# Nanobody substitutions against a bacterial SMI1/KNR4 family protein

Target, an SMI1/KNR4 family protein: MNKDLEAFKEHLSWLIHPSQIDTVSEAEISLSPKFTDTFPILTDLISQARVLNLDIDHQPHRLFSWTNKNHEIFGWLNKTEPDFTSPLPFIEEHRLLLDEIGGIRESFNQPHPSLSNNQEFMFLGSECSLGINDWDDHYEDLCNNENQLPIDFKNFITFVIEANGNATVYDPKTKEVFLFAHDHAFDNVDFLENQPEYTFHTFHNITYFADYVEALAQEWKNELL

Starting nanobody binder, numbered sequentially along its chain: DVQLVESGGGLVQAGGSLGLSCAASGTISGYFMWGWYRQAPGKQREMVATSLSDDHAIYADSAKGRFTISRDNAKNTVYLQMNSLKPEDTAVYYCNYFVFPGRGGSEKYWGQGTQVTVSS

The two are predicted to dock like this:
Amino acid sequence: MNKDLEAFKEHLSWLIHPSQIDTVSEAEISLSPKFTDTFPILTDLISQARVLNLDIDHQPHRLFSWTNKNHEIFGWLNKTEPDFTSPLPFIEEHRLLLDEIGGIRESFNQPHPSLSNNQEFMFLGSECSLGINDWDDHYEDLCNNENQLPIDFKNFITFVIEANGNATVYDPKTKEVFLFAHDHAFDNVDFLENQPEYTFHTFHNITYFADYVEALAQEWKNELL
Amino acid sequence: DVQLVESGGGLVQAGGSLGLSCAASGTISGYFMWGWYRQAPGKQREMVATSLSDDHAIYADSAKGRFTISRDNAKNTVYLQMNSLKPEDTAVYYCNYFVFPGRGGSEKYWGQGTQVTVSS
Repeated sequence: MNKDLEAFKEHLSWLIHPSQIDTVSEAEISLSPKFTDTFPILTDLISQARVLNLDIDHQPHRLFSWTNKNHEIFGWLNKTEPDFTSPLPFIEEHRLLLDEIGGIRESFNQPHPSLSNNQEFMFLGSECSLGINDWDDHYEDLCNNENQLPIDFKNFITFVIEANGNATVYDPKTKEVFLFAHDHAFDNVDFLENQPEYTFHTFHNITYFADYVEALAQEWKNELL
Repeated sequence: DVQLVESGGGLVQAGGSLGLSCAASGTISGYFMWGWYRQAPGKQREMVATSLSDDHAIYADSAKGRFTISRDNAKNTVYLQMNSLKPEDTAVYYCNYFVFPGRGGSEKYWGQGTQVTVSS
């Protein structure tokens, strides 16, 4: 009996009924030199994962599993999207991530969150959208009220959505990452200067998309047994 | 489906007060906020006040210190208490209900509007 598959079923049966799982096989992940150069911390984390290929509703997924210091299994259910195409202006680093490991459809037993909480997905190409997750009118109203020039957000990519509507985005021109949040959920963010409070934030010590990915990987790596 | 019903508008002299209310019908779930907006003839609609939660409200500069937004979640109702009214406050006032975006996107609902007229 595979303990990683049982942990997945225990934690994610609310989202995926076991009858939706068509096939299961063990997998090895081969990461390109470009991936390892771009994401060295994530590469180390992935190299320590136990990986299962899952077909869920006839769609390919990968289950990445690790064991934490409390001897609990924690992991990512990633969706691989081999036929996925999109008009969105994904940066090279995001495409590289999606091509080689897929986007995170769901996490379980995640470490104490510092980047996002109760997220509905992370990075997953088919779930990404342009802009700031429909906060457009609210943000522009606040900017008008405070006589502040709005950031040109219309080409930003939303790549994480939290259940409360908070969103993590990047500017594809600069690769810079921001949190757009109507509340204040984390100690490691600051309001962006010359913008309304509770709109754009910056993360401490994270500037670019690749930095964000590496910070996430470090957060998970810190909990490894 | 959500329907919004505003009340409380009318004619008042400068320096007077009015209380507006807006009740939502239907089932509401998830995260949401209320807003009051206004539109004077020939002008664009502008935000007056937004209630993001029981403890968090944002006001337009023109409304600060004079207007108070409040909410009663049990009644699905938002209120705007307007004091020290000025002729410049004359407008159609709209309530707005915004369901915070999640996996299914966001939803916005608007009331029909209620006229507030402030005479000199």

All structures and binding effects here are computed predictions, not measurements.

## Design 1: Leu52Ile/Tyr59His/Ser106Glu

The binder's CDR2 rests Leu52 against target His182 and hydrogen-bonds target Asn145 through the Tyr59 backbone. In CDR3, Ser106 hydrogen-bonds target Asp134. How do these substitutions alter recognition?

Prediction: Recognition worsens sharply, so the starting design remains the parent. No reliable binding mode emerges. Glutamate may repel target Asp134, but its effect is not isolated.

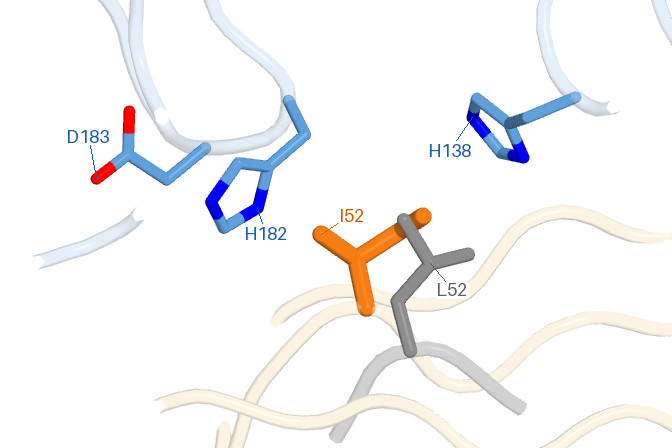
Leu52Ile near target His138, His182 and Asp183, with the old side chain gray, the new one orange and target residues blue. The close-ups each come from a single predicted structure, whose polar contacts are dashed; a bond that most other predictions lack is treated as absent in the text.

## Design 2: Tyr31Thr/Phe98Tyr

Binder Tyr31, in CDR1, lies against target Ala163 and Asn164, while Phe98, in CDR3, meets target Trp135. Is this design an upgrade over the parent?

Prediction: No, it is a large downgrade, with no settled complex. Threonine may lose the ring's packing, or the hydroxyl added at 98 may fit poorly.

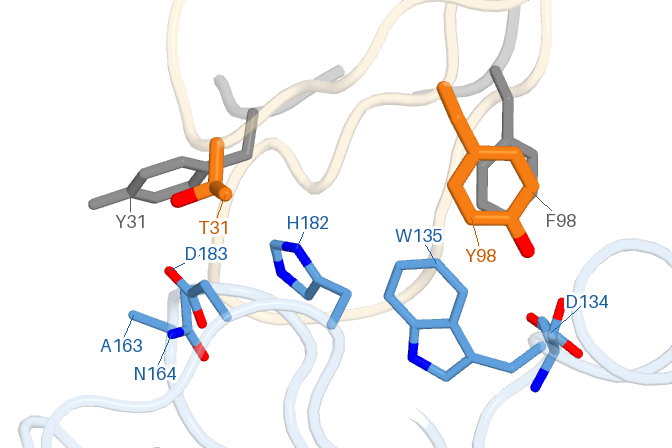
Tyr31Thr/Phe98Tyr with target Trp135, Ala163 and Asn164.

## Design 3: Tyr31Ala/Leu52Ile/Arg103Trp/Ser106Tyr

Binder Arg103, in CDR3, forms a salt bridge with target Glu120. Binder Tyr31, Leu52 and Ser106 touch target Asn164, His182 and Asp134, respectively. In which direction does binding move, if any?

Prediction: Steeply downward. The binder cannot be placed with confidence. Exchanging two polar contacts for bulky rings plausibly contributes.

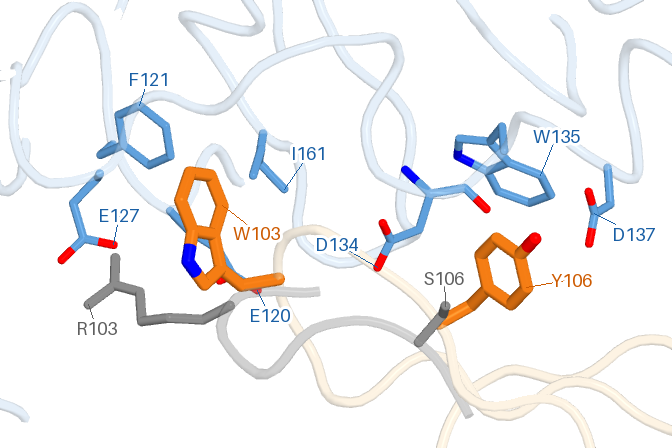
Arg103Trp/Ser106Tyr laid onto the parent's pose, near target Glu120 and Asp134.

## Design 4: Phe98Leu/Gly105Arg

In the binder's CDR3, Phe98 touches target Trp135 and Gly105 grazes target Asp134. How does recognition respond?

Prediction: It is essentially unchanged, and the parent stays. Leu98 still meets target Trp135, Arg105 finds no lasting partner, and nearby packing shifts. A nonpolar side chain may suffice at 98, even without a ring.

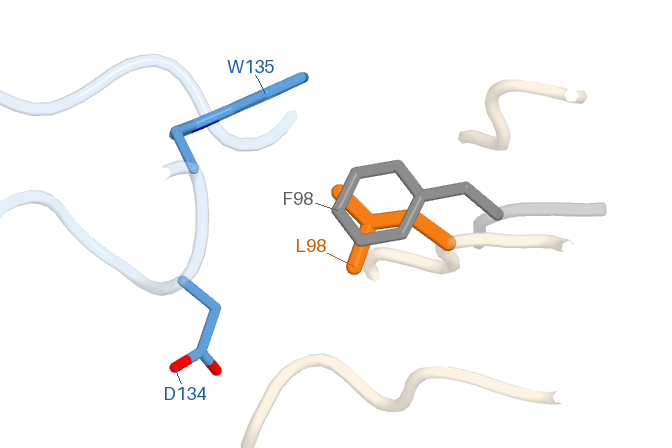
Phe98Leu beside target Asp134 and Trp135.

## Design 5: Met33Leu/Glu107Ala

Binder Met33, in CDR1, leans on target His138, whereas Glu107, in CDR3, has no stable target contact. Is this pair an upgrade?

Prediction: No, it is a major downgrade. With no dependable complex to inspect, contacts cannot explain the loss or assign it to either substitution.

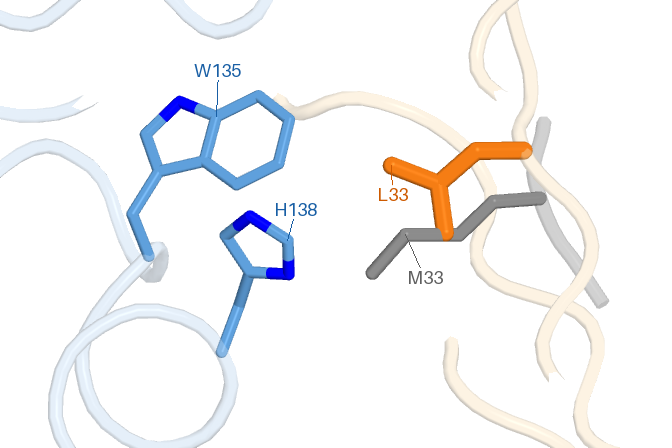
Met33Leu beside target Trp135 and His138.

## Design 6: Tyr31Ala/Phe98Tyr

Binder Tyr31 covers target loop residues Ala163 and Asn164, and binder Phe98 adjoins target Trp135. Which way does binding shift, if at all?

Prediction: Far downward, without a clear binding mode. As in design 2, removing the ring at 31 accompanies adding a hydroxyl at 98, so either could be responsible.

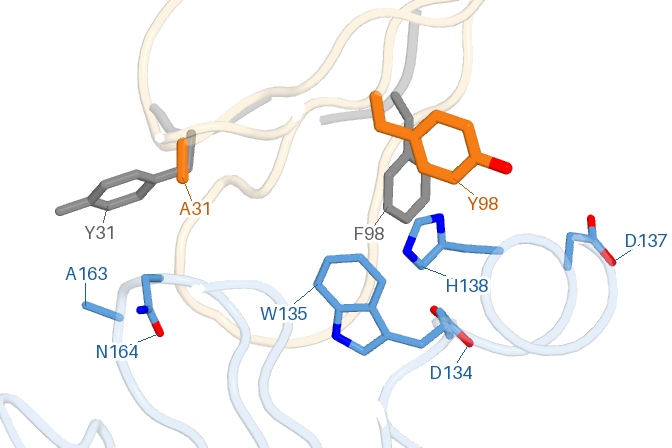
Tyr31Ala/Phe98Tyr with target Trp135, Ala163 and Asn164.

## Design 7: Leu52Tyr/His56Arg

In the binder's CDR2, Leu52 touches target His182 and His56 touches target Tyr198. How does this pair alter recognition?

Prediction: Recognition improves greatly, making this the new parent. Tyr52 contacts both target His138 and His182, hydrogen-bonding the former. Arg56 still rests on target Tyr198 and hydrogen-bonds the target His182 backbone. Both longer side chains seem to add polar bonds without sacrificing packing, though their separate shares are unknown.

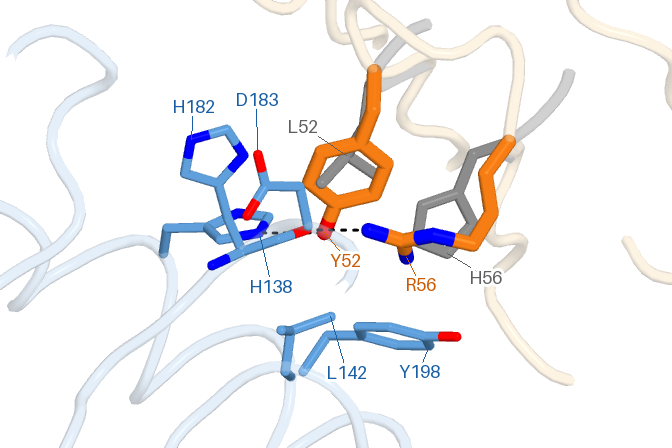
Leu52Tyr/His56Arg among target His138, His182 and Tyr198.

## Design 8: Met33Leu/Ser53Ala/Asp54Ser/Ile58Thr

Binder Met33 now touches target Trp135 and His138. In CDR2, Ser53 lacks a steady partner, Asp54 skims target Asp183 and His184, and Ile58 meets target Leu142. Is this design an upgrade?

Prediction: Yes, it is an upgrade, and all four substitutions carry forward. Target Asp183 gains hydrogen bonds from binder Ser54 and a salt bridge from binder Arg56. Leu33 keeps target Trp135, Ala53 and Thr58 make only glancing contact, and contacts with target Asn145 disappear. Removing a negative charge beside Asp183 probably helps. Leu33, also in design 5, is evidently tolerated here.

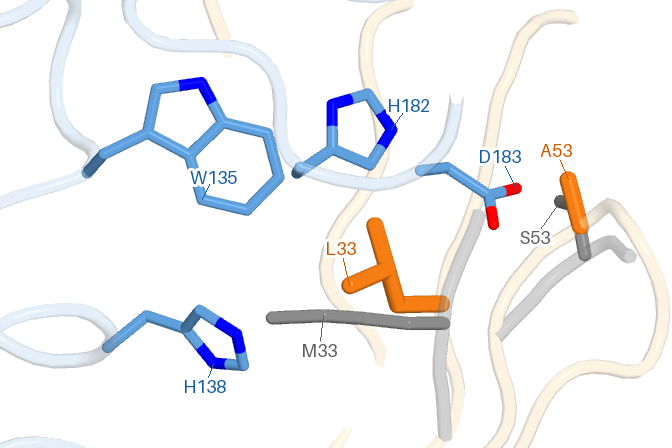
Met33Leu/Ser53Ala with target Trp135, His138 and Asp183.

## Design 9: Tyr31Lys/Arg56Tyr

Binder Tyr31 rests on target Asn164, while binder Arg56 engages target His182, Asp183 and Tyr198. What is the direction of any change in binding?

Prediction: Strongly downward, with no trustworthy placement. Tyrosine cannot replace arginine's salt bridge, and flexible lysine may stand in poorly for the ring at 31.

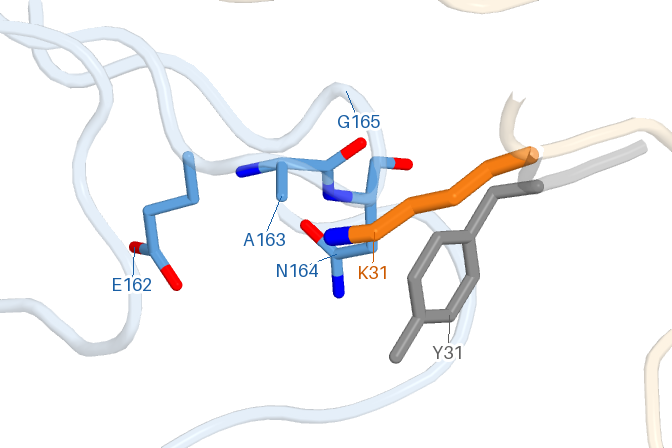
Tyr31Lys laid onto the parent's pose, near target Glu162, Ala163 and Asn164.

## Design 10: Leu33Thr/Tyr52Gln

Binder Leu33 touches target Trp135, and binder Tyr52 spans target His138, His182 and Asp183. What happens to recognition?

Prediction: It worsens markedly. Gln52 hydrogen-bonds target His182 and contacts with target Asn145 return, but Thr33 scarcely reaches target Trp135. Binder positions 47, 50 and 52 all release target His138. Extra hydrogen bonds apparently cannot make up for lost packing on this helix.

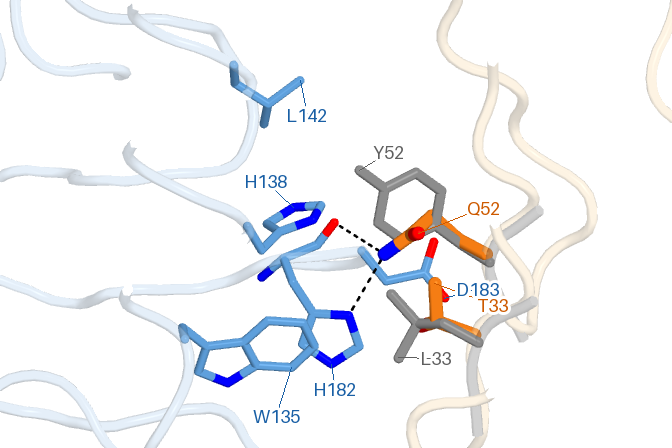
Leu33Thr/Tyr52Gln with target Trp135, His138 and His182.

## Design 11: Phe32His/Ala53Met/Asp55Gly

Binder Phe32 in CDR1 and Asp55 in CDR2 make no persistent target contact, and Ala53 only brushes target Asp183. Is this design an upgrade?

Prediction: Yes, it is an upgrade and becomes the parent. The new residues engage the target no more than the old, so contacts do not explain the gain. Glycine might ease the CDR2 turn or reduce negative charge near target Asp183.

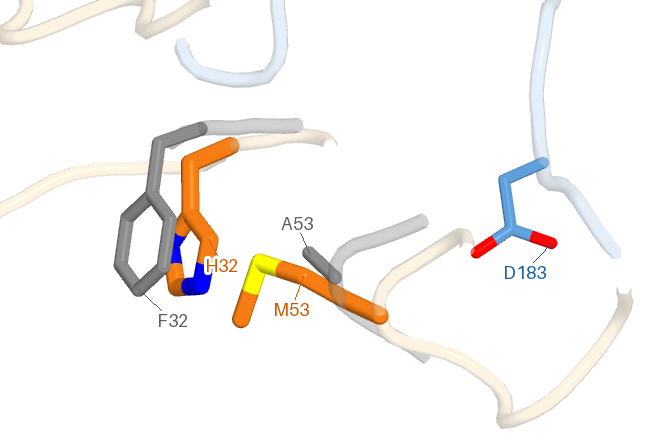
Phe32His/Ala53Met with target Asp183.

## Design 12: Tyr52Ser/Ser54Lys/Gly102Tyr/Ser106Asn

Binder Tyr52, Ser54 and Ser106 hydrogen-bond target His138, Asp183 and Asp134, respectively. Gly102, in CDR3, grazes target Glu120. Which way does binding move, if at all?

Prediction: Sharply downward, and no convincing complex forms. Serine at 52 is probably too short to span the target's histidines, while the three enlarged side chains may crowd their sites.

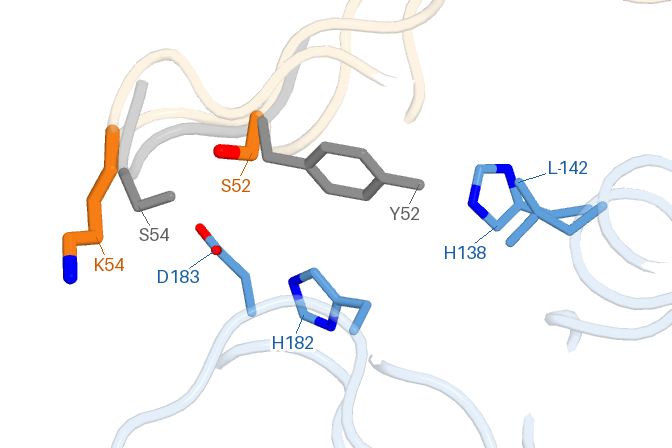
Tyr52Ser/Ser54Lys laid onto the parent's pose, near target His138, His182 and Asp183.

## Design 13: Tyr31Asn/Tyr52Gln/Ser106Asn

Binder Tyr31 meets target Asn164, while binder Tyr52 and Ser106 hydrogen-bond target His138 and Asp134. How do three amide side chains alter recognition?

Prediction: Recognition worsens severely, leaving the binder's position uncertain. Amides can hydrogen-bond but likely cannot reproduce the broad surfaces of two tyrosines.

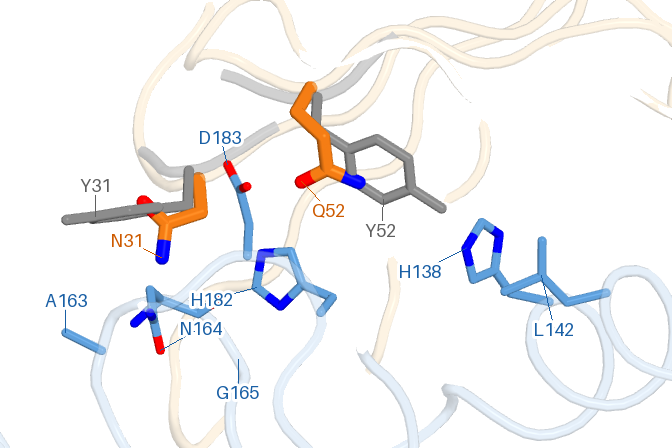
Tyr31Asn/Tyr52Gln laid onto the parent's pose, near target His138, Asn164 and His182.

## Design 14: Leu33Pro/Ser54Asp/Pro101Met

Binder Leu33 contacts target Trp135, and binder Ser54 hydrogen-bonds target Asp183. Pro101, in CDR3, has no steady partner in this parent. Is this design an upgrade?

Prediction: No, it is a large downgrade. Pro33 touches target Trp135 and His138, and Met101 stays unengaged. Target Asp183 loses its hold on binder positions 52, 54 and 56, suggesting that repulsion from Asp54 outweighs contacts gained with target Asp141 and Glu120.

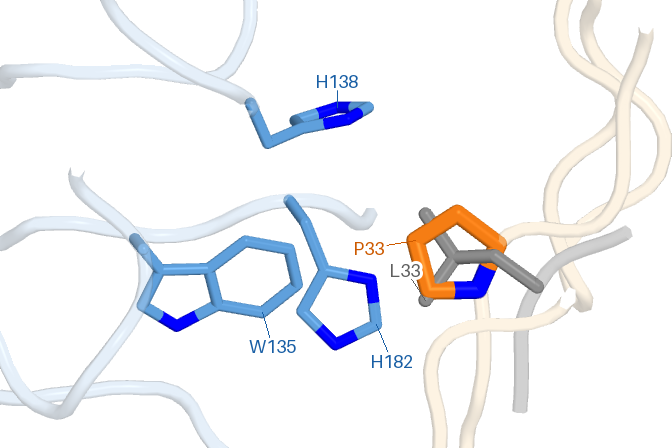
Leu33Pro beside target Trp135, His138 and His182.

## Design 15: Ser54Arg/Lys108Phe

Binder Ser54 hydrogen-bonds target Asp183, and Lys108, in CDR3, forms a salt bridge with target Asp137. In which direction does any change in binding go?

Prediction: Far downward, with no well-defined complex. Phenylalanine cannot keep the salt bridge, and arginine may be too bulky at 54 despite its complementary charge.

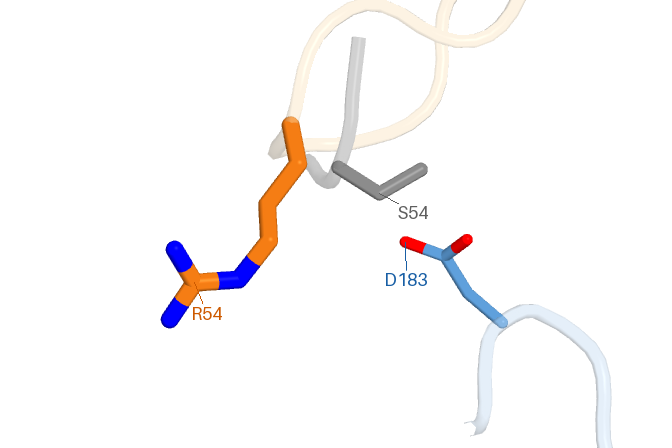
Ser54Arg laid onto the parent's pose, beside target Asp183.

## Design 16: Tyr52Asn/Ser54Gly/Phe100Met/Lys108Arg

Binder Tyr52, Ser54 and Lys108 hold target His138, Asp183 and Asp137, respectively. Phe100, in CDR3, lies against target Trp135, Asn164 and Gly165. How is recognition affected?

Prediction: It worsens greatly. Met100 retains target Trp135 and Asn164, but Asn52 and Arg108 only skim the surface, and Gly54 loses contact. Binder Met47 and Thr50 also leave target His138. Several lost anchors probably add up.

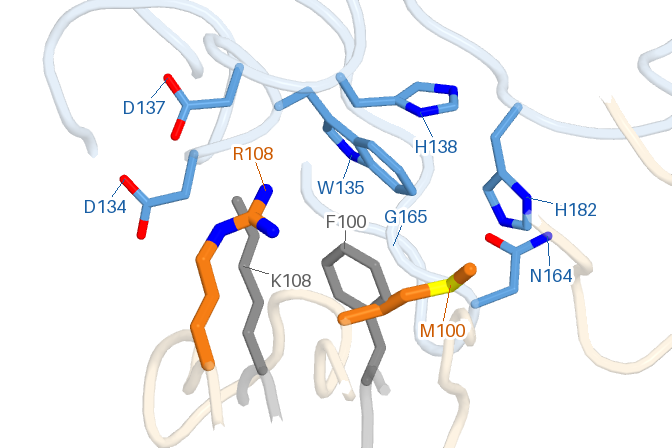
Phe100Met/Lys108Arg with target Trp135, Asp137 and Asn164.

## What this target wants from a binder

Design 11 is the best overall and is predicted to bind far better than the start. It carries Phe32His/Met33Leu/Leu52Tyr/Ser53Met/Asp54Ser/Asp55Gly/His56Arg/Ile58Thr.

Final sequence: DVQLVESGGGLVQAGGSLGLSCAASGTISGYHLWGWYRQAPGKQREMVATSYMSGRATYADSAKGRFTISRDNAKNTVYLQMNSLKPEDTAVYYCNYFVFPGRGGSEKYWGQGTQVTVSS

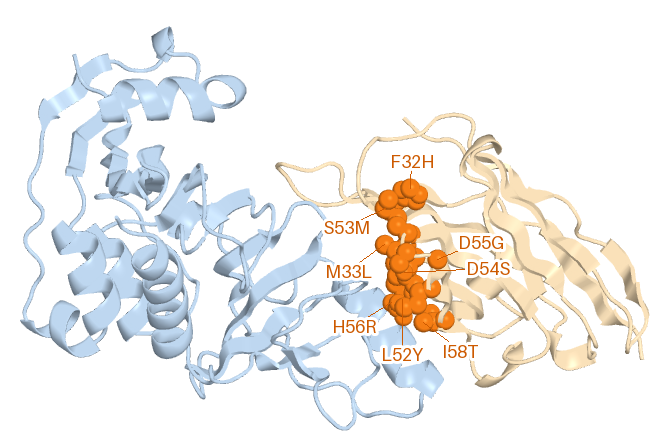
The final complex, with the target pale blue, the binder pale orange and side chains that differ from the start as orange spheres.

In the binder's CDR2, the predictions favor tyrosine at 52 to span target His138 and His182, with a small hydrogen-bond donor at 54 and arginine at 56 to engage target Asp183. They favor nonpolar side chains at binder positions 33, 98 and 100 around target Trp135, and keeping binder Tyr31 against target Asn164. In CDR3, Arg103, Ser106 and Lys108 complement the target's acidic Glu106, Glu120, Asp134 and Asp137.

The predictions disfavor acidic residues at binder positions 54 and 106, replacing the tyrosines at 31 and 52, and giving up salt bridges. Every design changes several residues at once, so these preferences remain inferences from combinations.